Side-chain replacements in a nanobody directed at YxdL

The target was the ABC transporter ATP-binding protein YxdL from the PVC group, with the sequence: MAEEERPALEVKRLVKTFGGKENPVTVLDGVDLTLARGDFVAVMGPSGSGKSTLLHLIAGLLTCDGGEIRVGGERISEMDDAAVTRFRRRRIGLVFQDFNLIPTLTAEENIALPLLLDRKPPGPAVIEEVLARFALTPRRTYLPDRLSGGERQRVAIARALVTRPDIVLADEPTGNLDSPAGRAFCDLLSAMNQEEACTILMVSHDPVVAAAARRVHLLKDGRFVDAFDTEHDPARVASRYLEAMGETPAAPHR

The starting nanobody, numbered sequentially rather than by an antibody scheme, was: QVQLVESGGGLVQPGGSLRLSCAASGFDFIDLEANWVRQPPGKGLEWVSGILMKSGSTTYADSVEGRFTIIRDNDKKMVYLQMTSLKTEDTAVYYCARELIIIRDDNPRMEIVEGQGTQVTVSS

A model of the two together, with the target as the first chain:
């Protein structure tokens, strides 16, 4: 029953090194990752594992040193500066842990900003639809400091979706949230994925957050070491994470 | 945090010239793109001009092309908008919006940052 559609994301043998010739540090060492359209996948790993670097490379914010990246069938790893900027603006939604709402812009202005910066903004009906979908119409003229935490979350996600991207990338999106707000955010991501067929790649260190995804890939020292279905069970995710991260290849025992 | 400060606005007669400045300060960052946007009285935001900070490639809204020039100075982390042949419809608050990668504790993060704006009034 496989669809013939192109994957939403293909990462093949991706390599990233920092530090130049004098002090090279390979942060990603030939990683592979594929998401089908409508997938909800989390990448987990400890600090320094390369998960944020992977996400920034997929977003076209950093340039890889090897391998290739395709988003929506387009090879972003080969795009020049202008092309990758337009592609990211149009085809990739970004959500960061502090939401990064601009405090001098209203809710609707924050949502519309990617369209404004993309020289060919769609008509006003797109903003009306997004406001209604996220129950933000009564708050459209509010500045962020008048929005509840949940309303700010919905503005940030609406902004990420307003361009109808091929993929949404979320970098530690609950890292600054208390527990109830974090759960509400995960529920919203799950609703986007299930109800809107939105493709989501999230990086997180928290098994509770990662369990919102259907699958987890474990990243260690720049390489994927495991992948599994979460069954939406944080305990399962935590157990697999500890097993993989506590394991070093044992010296052979005889 | 990166902060942006726009300046250089003011009152000018039609046909006049102004140069707006956008100064960035704060944490280390990689500058990706800068854009000038404006908000005319009682209206929504309008995009004016953009520049890719790495290549220097520029783009302009049809309404300002040929009259406005966006300029970067990467060493000073400055972006300018040189405006000439100003018209009354150019009256607006002008904002500088920059797409950045902010470098903090070895964790890069992309952000869009905008200043408080500078008023340009073109009136007889």
């Amino acid at each position: 029953m496989a669809e013939e559609e192109r994957p939403a994301l293909e990462v093949k043998r991706l390599v990233k090194t920092f530090g130049g010739k004098e002090n090279p540090v390979t942060v990603l060492d030939g990683v592979d990752l594929t998401l089908a359209r409508g997938d909800f996948v989390a990448v987990m790993g400890p600090s320094g594992s390369g998960k944020s670097t992977l996400l920034h490379l997929i977003a076209g914010l950093l340039t890889c040193d090897g391998g290739e990246i395709r988003v929506g069938g387009e090879r972003i790893s080969e795009m020049d500066d202008a092309a990758v900027t337009r592609f990211r603006r149009r085809r990739i939604g970004l959500v960061f842990q502090d939401f990064n709402l601009i405090p001098t812009l209203t809710a609707e202005e924050n949502i519309a900003l990617p369209l404004l910066l993309d020289r060919k903004p769609p008509g006003p009906a797109v903003i009306e639809e997004v406001l209604a979908r996220f129950a933000l119409t009564p708050r459209r003229t509010y500045l962020p400091d008048r929005l509840s935490g949940g309303e700010r979350q919905r503005v940030a996600i609406a902004r990420a979706l307003v361009t109808r991207p091929d993929i949404v990338l979320a970098d530690e999106p609950t890292g600054n949230l208390d527990s109830p707000a974090g759960r509400a955010f995960c529920d919203l991501l799950s609703a986007m994925n299930q109800e809107e067929a939105c493709t989501i790649l999230m990086v997180s260190h928290d098994p509770v957050v990662a369990a919102a995804a259907r699958r987890v890939h474990l990243l260690k020292d720049g390489r994927f070491v495991d992948a599994f279905d979460t069954e939406h069970d944080p305990a399962r995710v935590a157990s697999r994470y500890l097993e993989a991260m506590g394991e070093t290849p044992a010296a052979p025992h005889r | 945090q990166v902060q942006l400060v726009e300046s250089g606005g003011g009152l000018v007669q039609p046909g006049g010239s102004l140069r707006l400045s956008c100064a960035a300060s704060g944490f280390d960052f990689i500058d990706l793109e800068a854009n000038w946007v404006r908000q005319p009285p009682g209206k929504g935001l309008e995009w004016v001009s953009g520049i890719l900070m790495k290549s220097g490639s520029t783009t302009y809204a049809d309404s300002v092309e040929g009259r406005f020039t966006i300029i970067r100075d990467n060493d000073k982390k400055m972006v300018y908008l040189q405006m000439t042949s100003l018209k009354t419809e150019d009256t607006a608050v002008y904002y500088c919006a920059r797409e950045l990668i902010i470098i903090r504790d070895d964790n890069p993060r992309m952000e869009i940052v905008e200043g408080q704006g500078t008023q340009v009034t073109v009136s007889s």

All structures and effects on binding were computed, and none was tested experimentally.

In the first candidate, E to Q at position 33, predicted binding was far weaker than in the starting design, which served as the initial baseline. E33 had formed a salt bridge with target R89, whereas the variant could not be placed reliably on the target. Since glutamine is similar in size but neutral, the negative charge probably mattered.

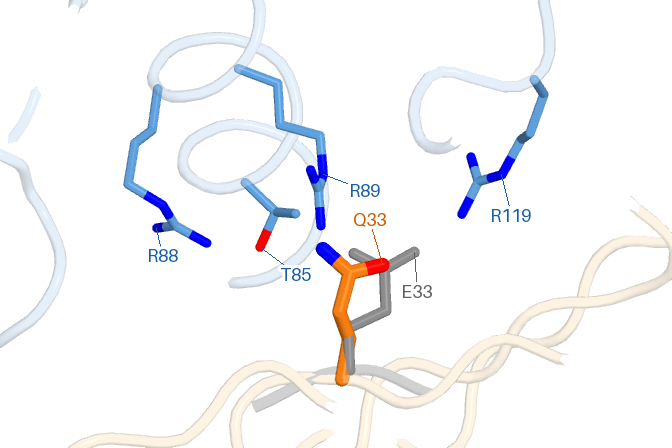
E to Q at position 33, with the old side chain in gray, the new in orange, and target T85, R88, R89 and R119 in blue. Each close-up shows one of several predicted models, with close polar atoms joined by dashes; the text counts only contacts that most of the models share.

Replacing L with I at position 52 led to a predicted loss of binding. L52 had rested against target D81, A82 and T85, but isoleucine reached only A82 and T85, and binder S55 lost its hydrogen bonds to D81. New contacts, from binder E33 to T85 and a salt bridge from binder K54 to D81, apparently did not compensate.

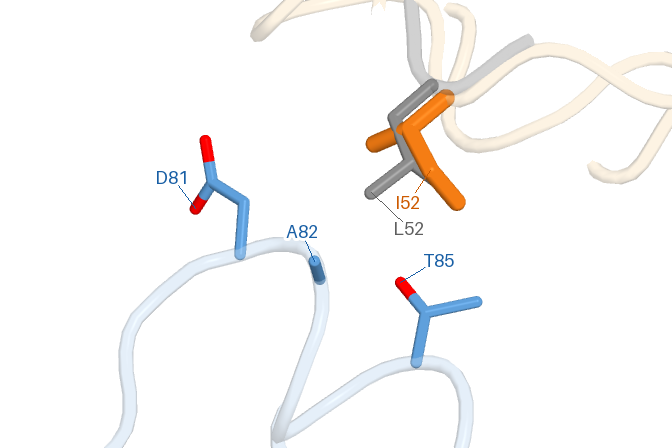
L to I at position 52, beside target D81, A82 and T85.

With N to L at position 107, modelled binding came out about equal to the baseline. N107 had only grazed target S52, and leucine made no lasting contact, suggesting a peripheral position. The replacement was not retained.

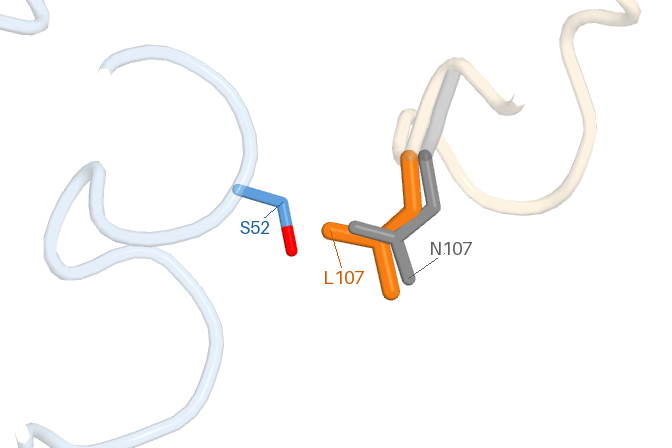
N to L at position 107, with target S52.

After E to S at position 33 and E to D at position 99, binding was predicted to be greatly reduced. The glutamates had formed salt bridges with target R89 and, for E99, also R88. No dependable complex emerged. Removing one acid and shortening the other plausibly disrupted this pairing, although their effects could not be separated.

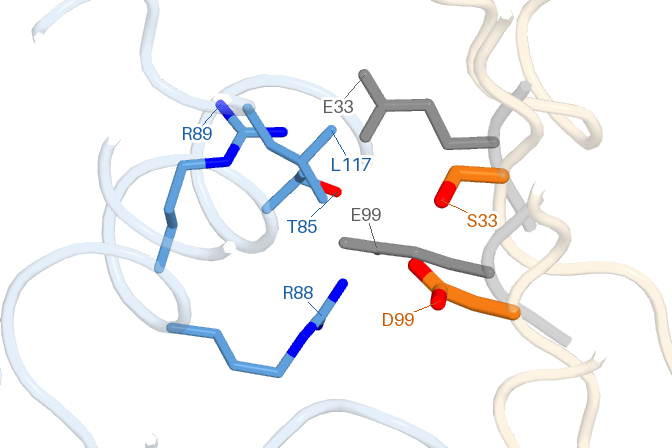
E to S at position 33 and E to D at position 99, with target T85, R88, R89 and L117.

The replacement of K with Y at position 54 sharply lowered predicted affinity. K54 had made only marginal contact with target D81, yet the variant had no well-defined binding arrangement. The contacts did not explain so large an effect.

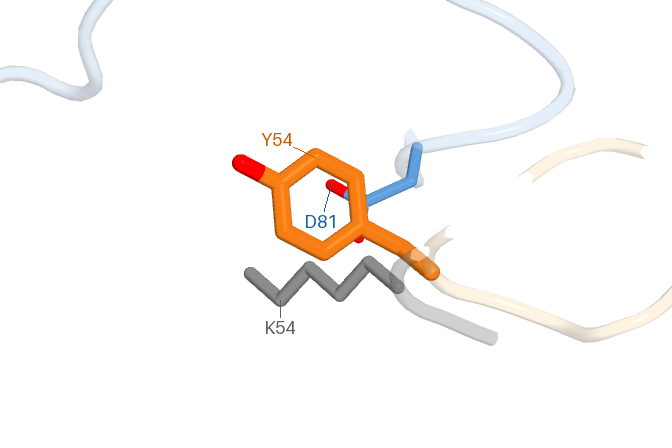
K to Y at position 54, near target D81.

In the candidate combining N to Q at position 35 with E to N at position 111, computed binding was about as strong as in the baseline. Q35 preserved the contact with target L117. N111 only brushed target D98 and N100, where E111 had packed against N100, while binder M110 gained a backbone hydrogen bond to N100. Neither replacement was kept.

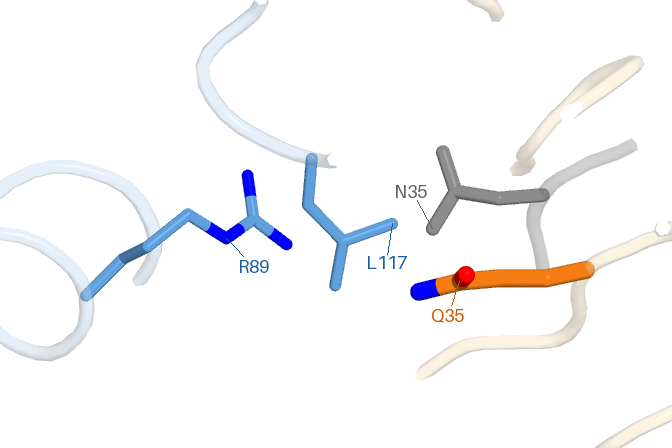
N to Q at position 35, with target R89 and L117.

Introducing E to Q at position 33 with R to Y at position 109 resulted in a large predicted loss of binding. E33 had paired with target R89 and R109 had lain against target Q97, but the variant found no convincing placement. Q33 alone had already been comparably damaging, so the effect of the tyrosine remained unknown.

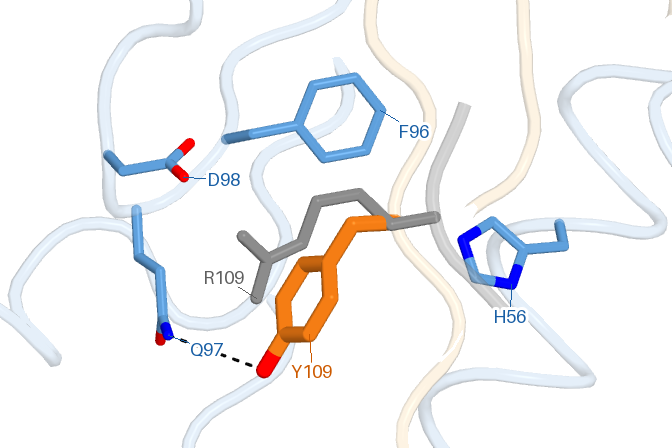
R to Y at position 109, with target H56, F96, Q97 and D98.

With L to R at position 52 and T to Y at position 59, expected binding was roughly level with the baseline, which stayed in place. R52 formed a salt bridge with target D81 but gave up target A82 and approached the like-charged target R89, while binder S55 lost its backbone hydrogen bond to D81. These changes may have cancelled out. Y59 lay against target R119, as threonine had.

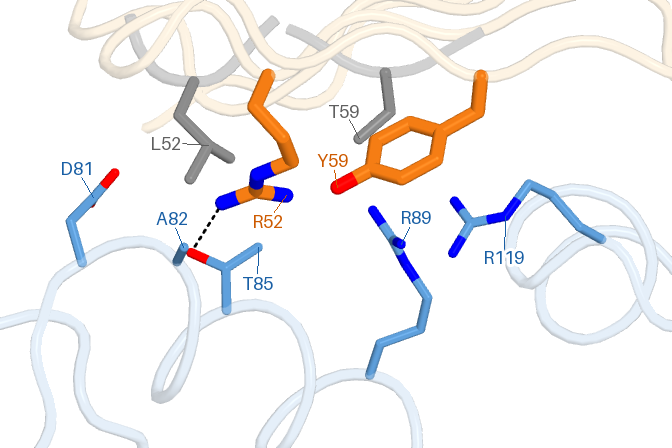
L to R at position 52 and T to Y at position 59, with target D81, A82, T85, R89 and R119.

Following I to W at position 101 and R to K at position 109, predicted binding was reduced. Tryptophan kept the isoleucine's contact with target L61 and extended to H56 and L62. Lysine, however, lost the arginine's contact with target Q97 and scarcely reached H56. Either replacement could have been responsible.

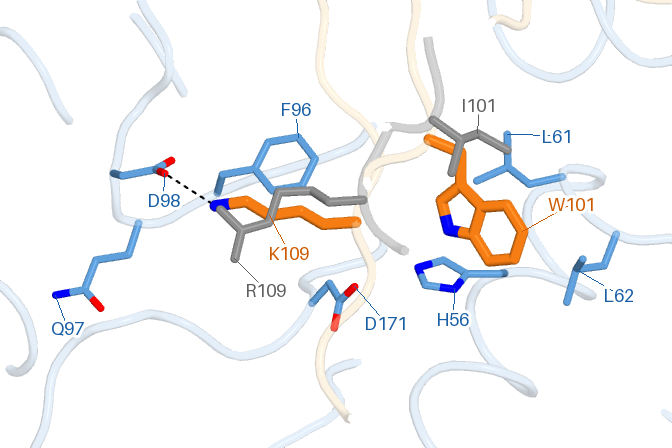
I to W at position 101 and R to K at position 109, with target residues including H56, L61, L62 and Q97.

Pairing L to R at position 52 with S to D at position 55 lowered computed affinity. R52 now contacted only target A82, and D55 lost the serine's hydrogen bonds to target D81. Repulsion between the aspartates was a plausible cause, though D55 was never examined alone.

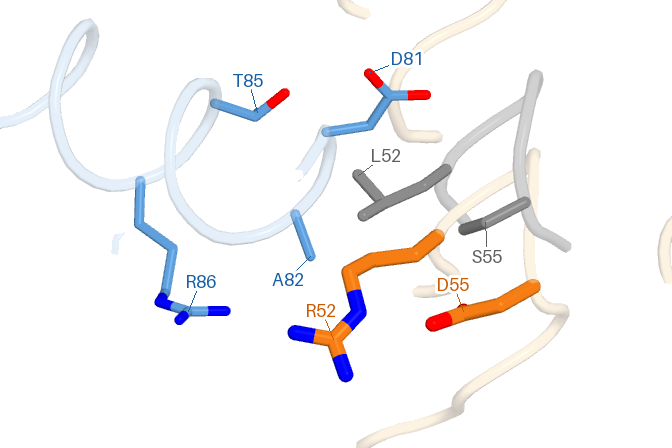
L to R at position 52 and S to D at position 55, with target D81, A82, T85 and R86.

In the candidate with P to K at position 108, predicted binding was stronger than in the baseline. Lysine retained the backbone hydrogen bond to target H56, though not the proline's packing there, and binder I112 gained a backbone hydrogen bond to target N100. Removing the rigid proline may have let the loop settle more favorably. This candidate became the baseline.

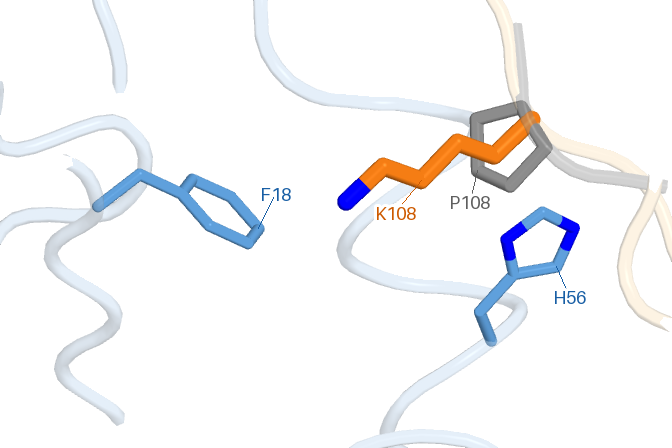
P to K at position 108, with target F18 and H56.

Adding M to Y at position 110 and E to Q at position 111 brought a predicted improvement in binding. Y110 kept the methionine's contacts with target L61, L94 and F96 and also reached H56, an aromatic ring plausibly suiting this largely hydrophobic patch. Q111 still met target N100 but no longer held a negative charge near target D98.

Elsewhere, binder L32, I101 and K108 gained contacts with target L61, L62 and F18, respectively, while K108 lost its hydrogen bond to H56 and binder K54 its packing against target D81. Neither replacement could be credited alone, and both joined K108 in the new baseline.

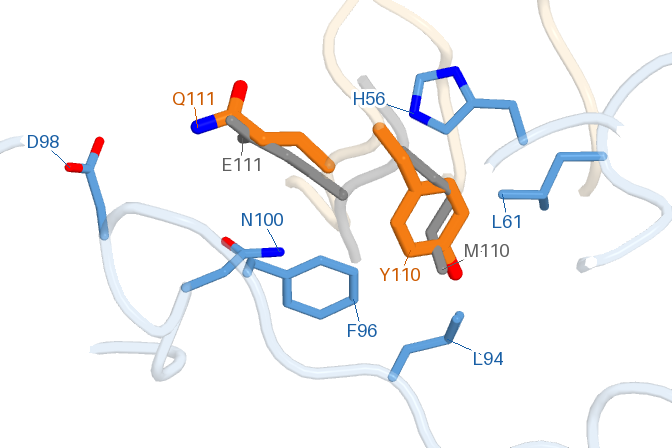
M to Y at position 110 and E to Q at position 111, with target H56, L61, L94, F96, D98 and N100.

With D to T at position 28 and L to Y at position 32, modelled binding came out far weaker than the baseline. Position 28 had no persistent contact before or after. Y32 lay against target R88 instead of L61, and binder I101 lost target L62, although binder E114 gained target L105. The larger ring may have fitted poorly beside the target leucines.

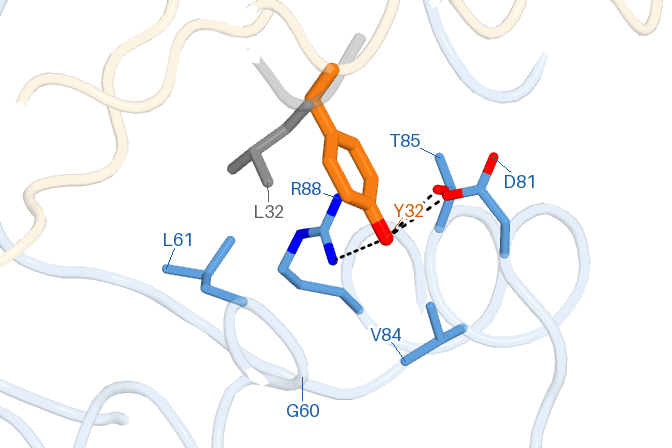
L to Y at position 32, with target residues including L61, T85 and R88.

After S to K at position 57 and N to D at position 107, predicted binding was essentially unchanged. Neither original residue had engaged the target consistently, nor did D107, and K57 merely skimmed target A82. The baseline was retained.

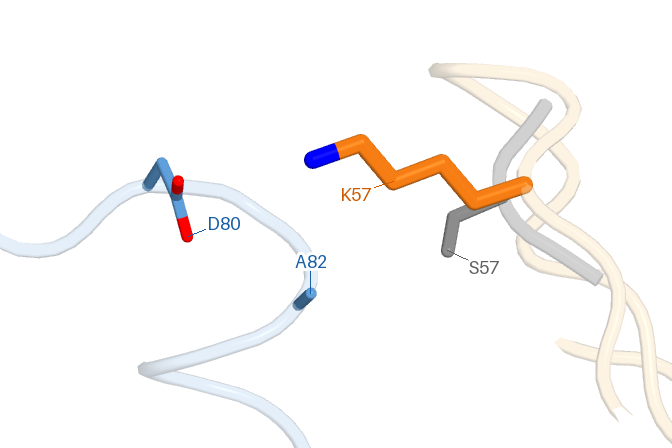
S to K at position 57, near target D80 and A82.

On its own, L to Y at position 32 greatly lowered expected affinity. Leucine had contacted target L61, whereas the tyrosine variant could not be positioned with confidence. This replacement was thus sufficient for a large predicted loss without any change at position 28.

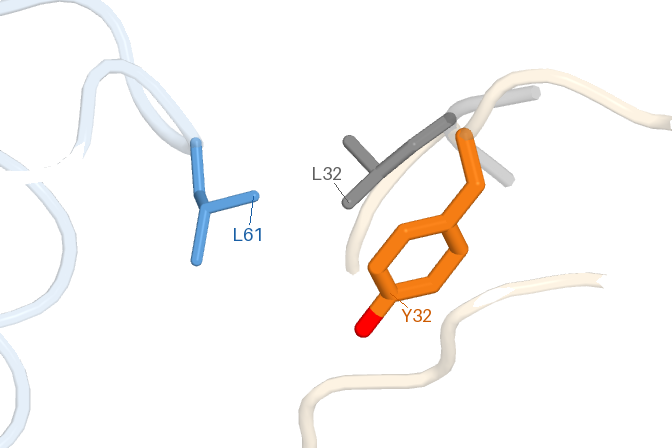
L to Y at position 32, with the variant laid onto the baseline's pose beside target L61.

In the candidate with Y to W at position 110, computed binding was about as strong as in the baseline. Tryptophan held target L61, L94 and F96 but not H56, and binder L32 and K108 lost their respective contacts with target L61 and F18. The patch appeared to accept either aromatic residue, and tyrosine was kept.

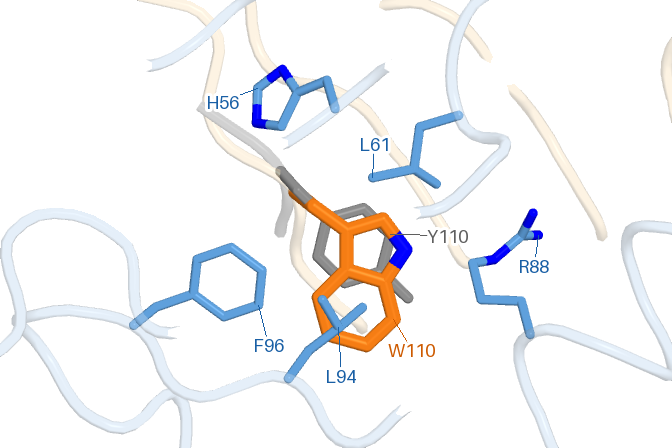
Y to W at position 110, with target H56, L61, R88, L94 and F96.

The best design carried K108, Y110 and Q111, had a confidently modelled interface, and was predicted to bind far better than the starting nanobody. Its sequence was: QVQLVESGGGLVQPGGSLRLSCAASGFDFIDLEANWVRQPPGKGLEWVSGILMKSGSTTYADSVEGRFTIIRDNDKKMVYLQMTSLKTEDTAVYYCARELIIIRDDNKRYQIVEGQGTQVTVSS

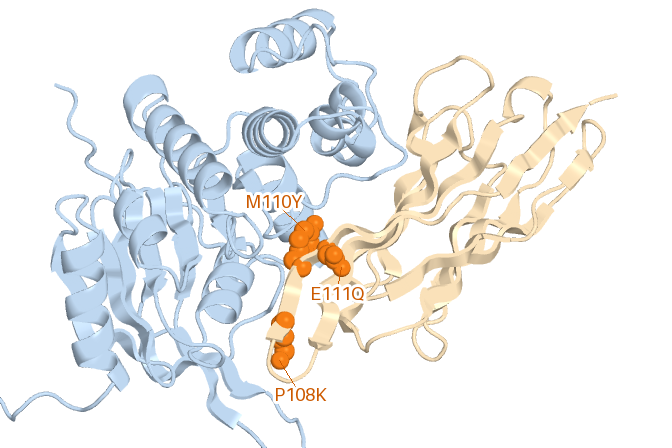
The final complex, with the target in pale blue, the binder in pale orange, and side chains differing from the start as orange spheres.

Overall, the predictions favored glutamates at binder positions 33 and 99, facing the basic patch of target R88 and R89. They also favored nonpolar packing around target L61, L62, L94 and F96, supplied by binder L32, I101 and an aromatic residue at position 110. In that same loop, lysine was preferred to proline at position 108, neutral Q111 was favored together with Y110, and R109 paired with target D98. Binder L52 and S55 provided packing and hydrogen bonds around target D81, while V37, L45 and W47 covered target L116 but were never varied.

The predictions argued against neutralizing E33, placing tyrosine at position 32 or 54, or placing isoleucine at position 52. They also disfavored the combinations of S33 with D99, R52 with D55, and W101 with K109. The replacements tried at the peripheral positions 57 and 107 offered no predicted advantage.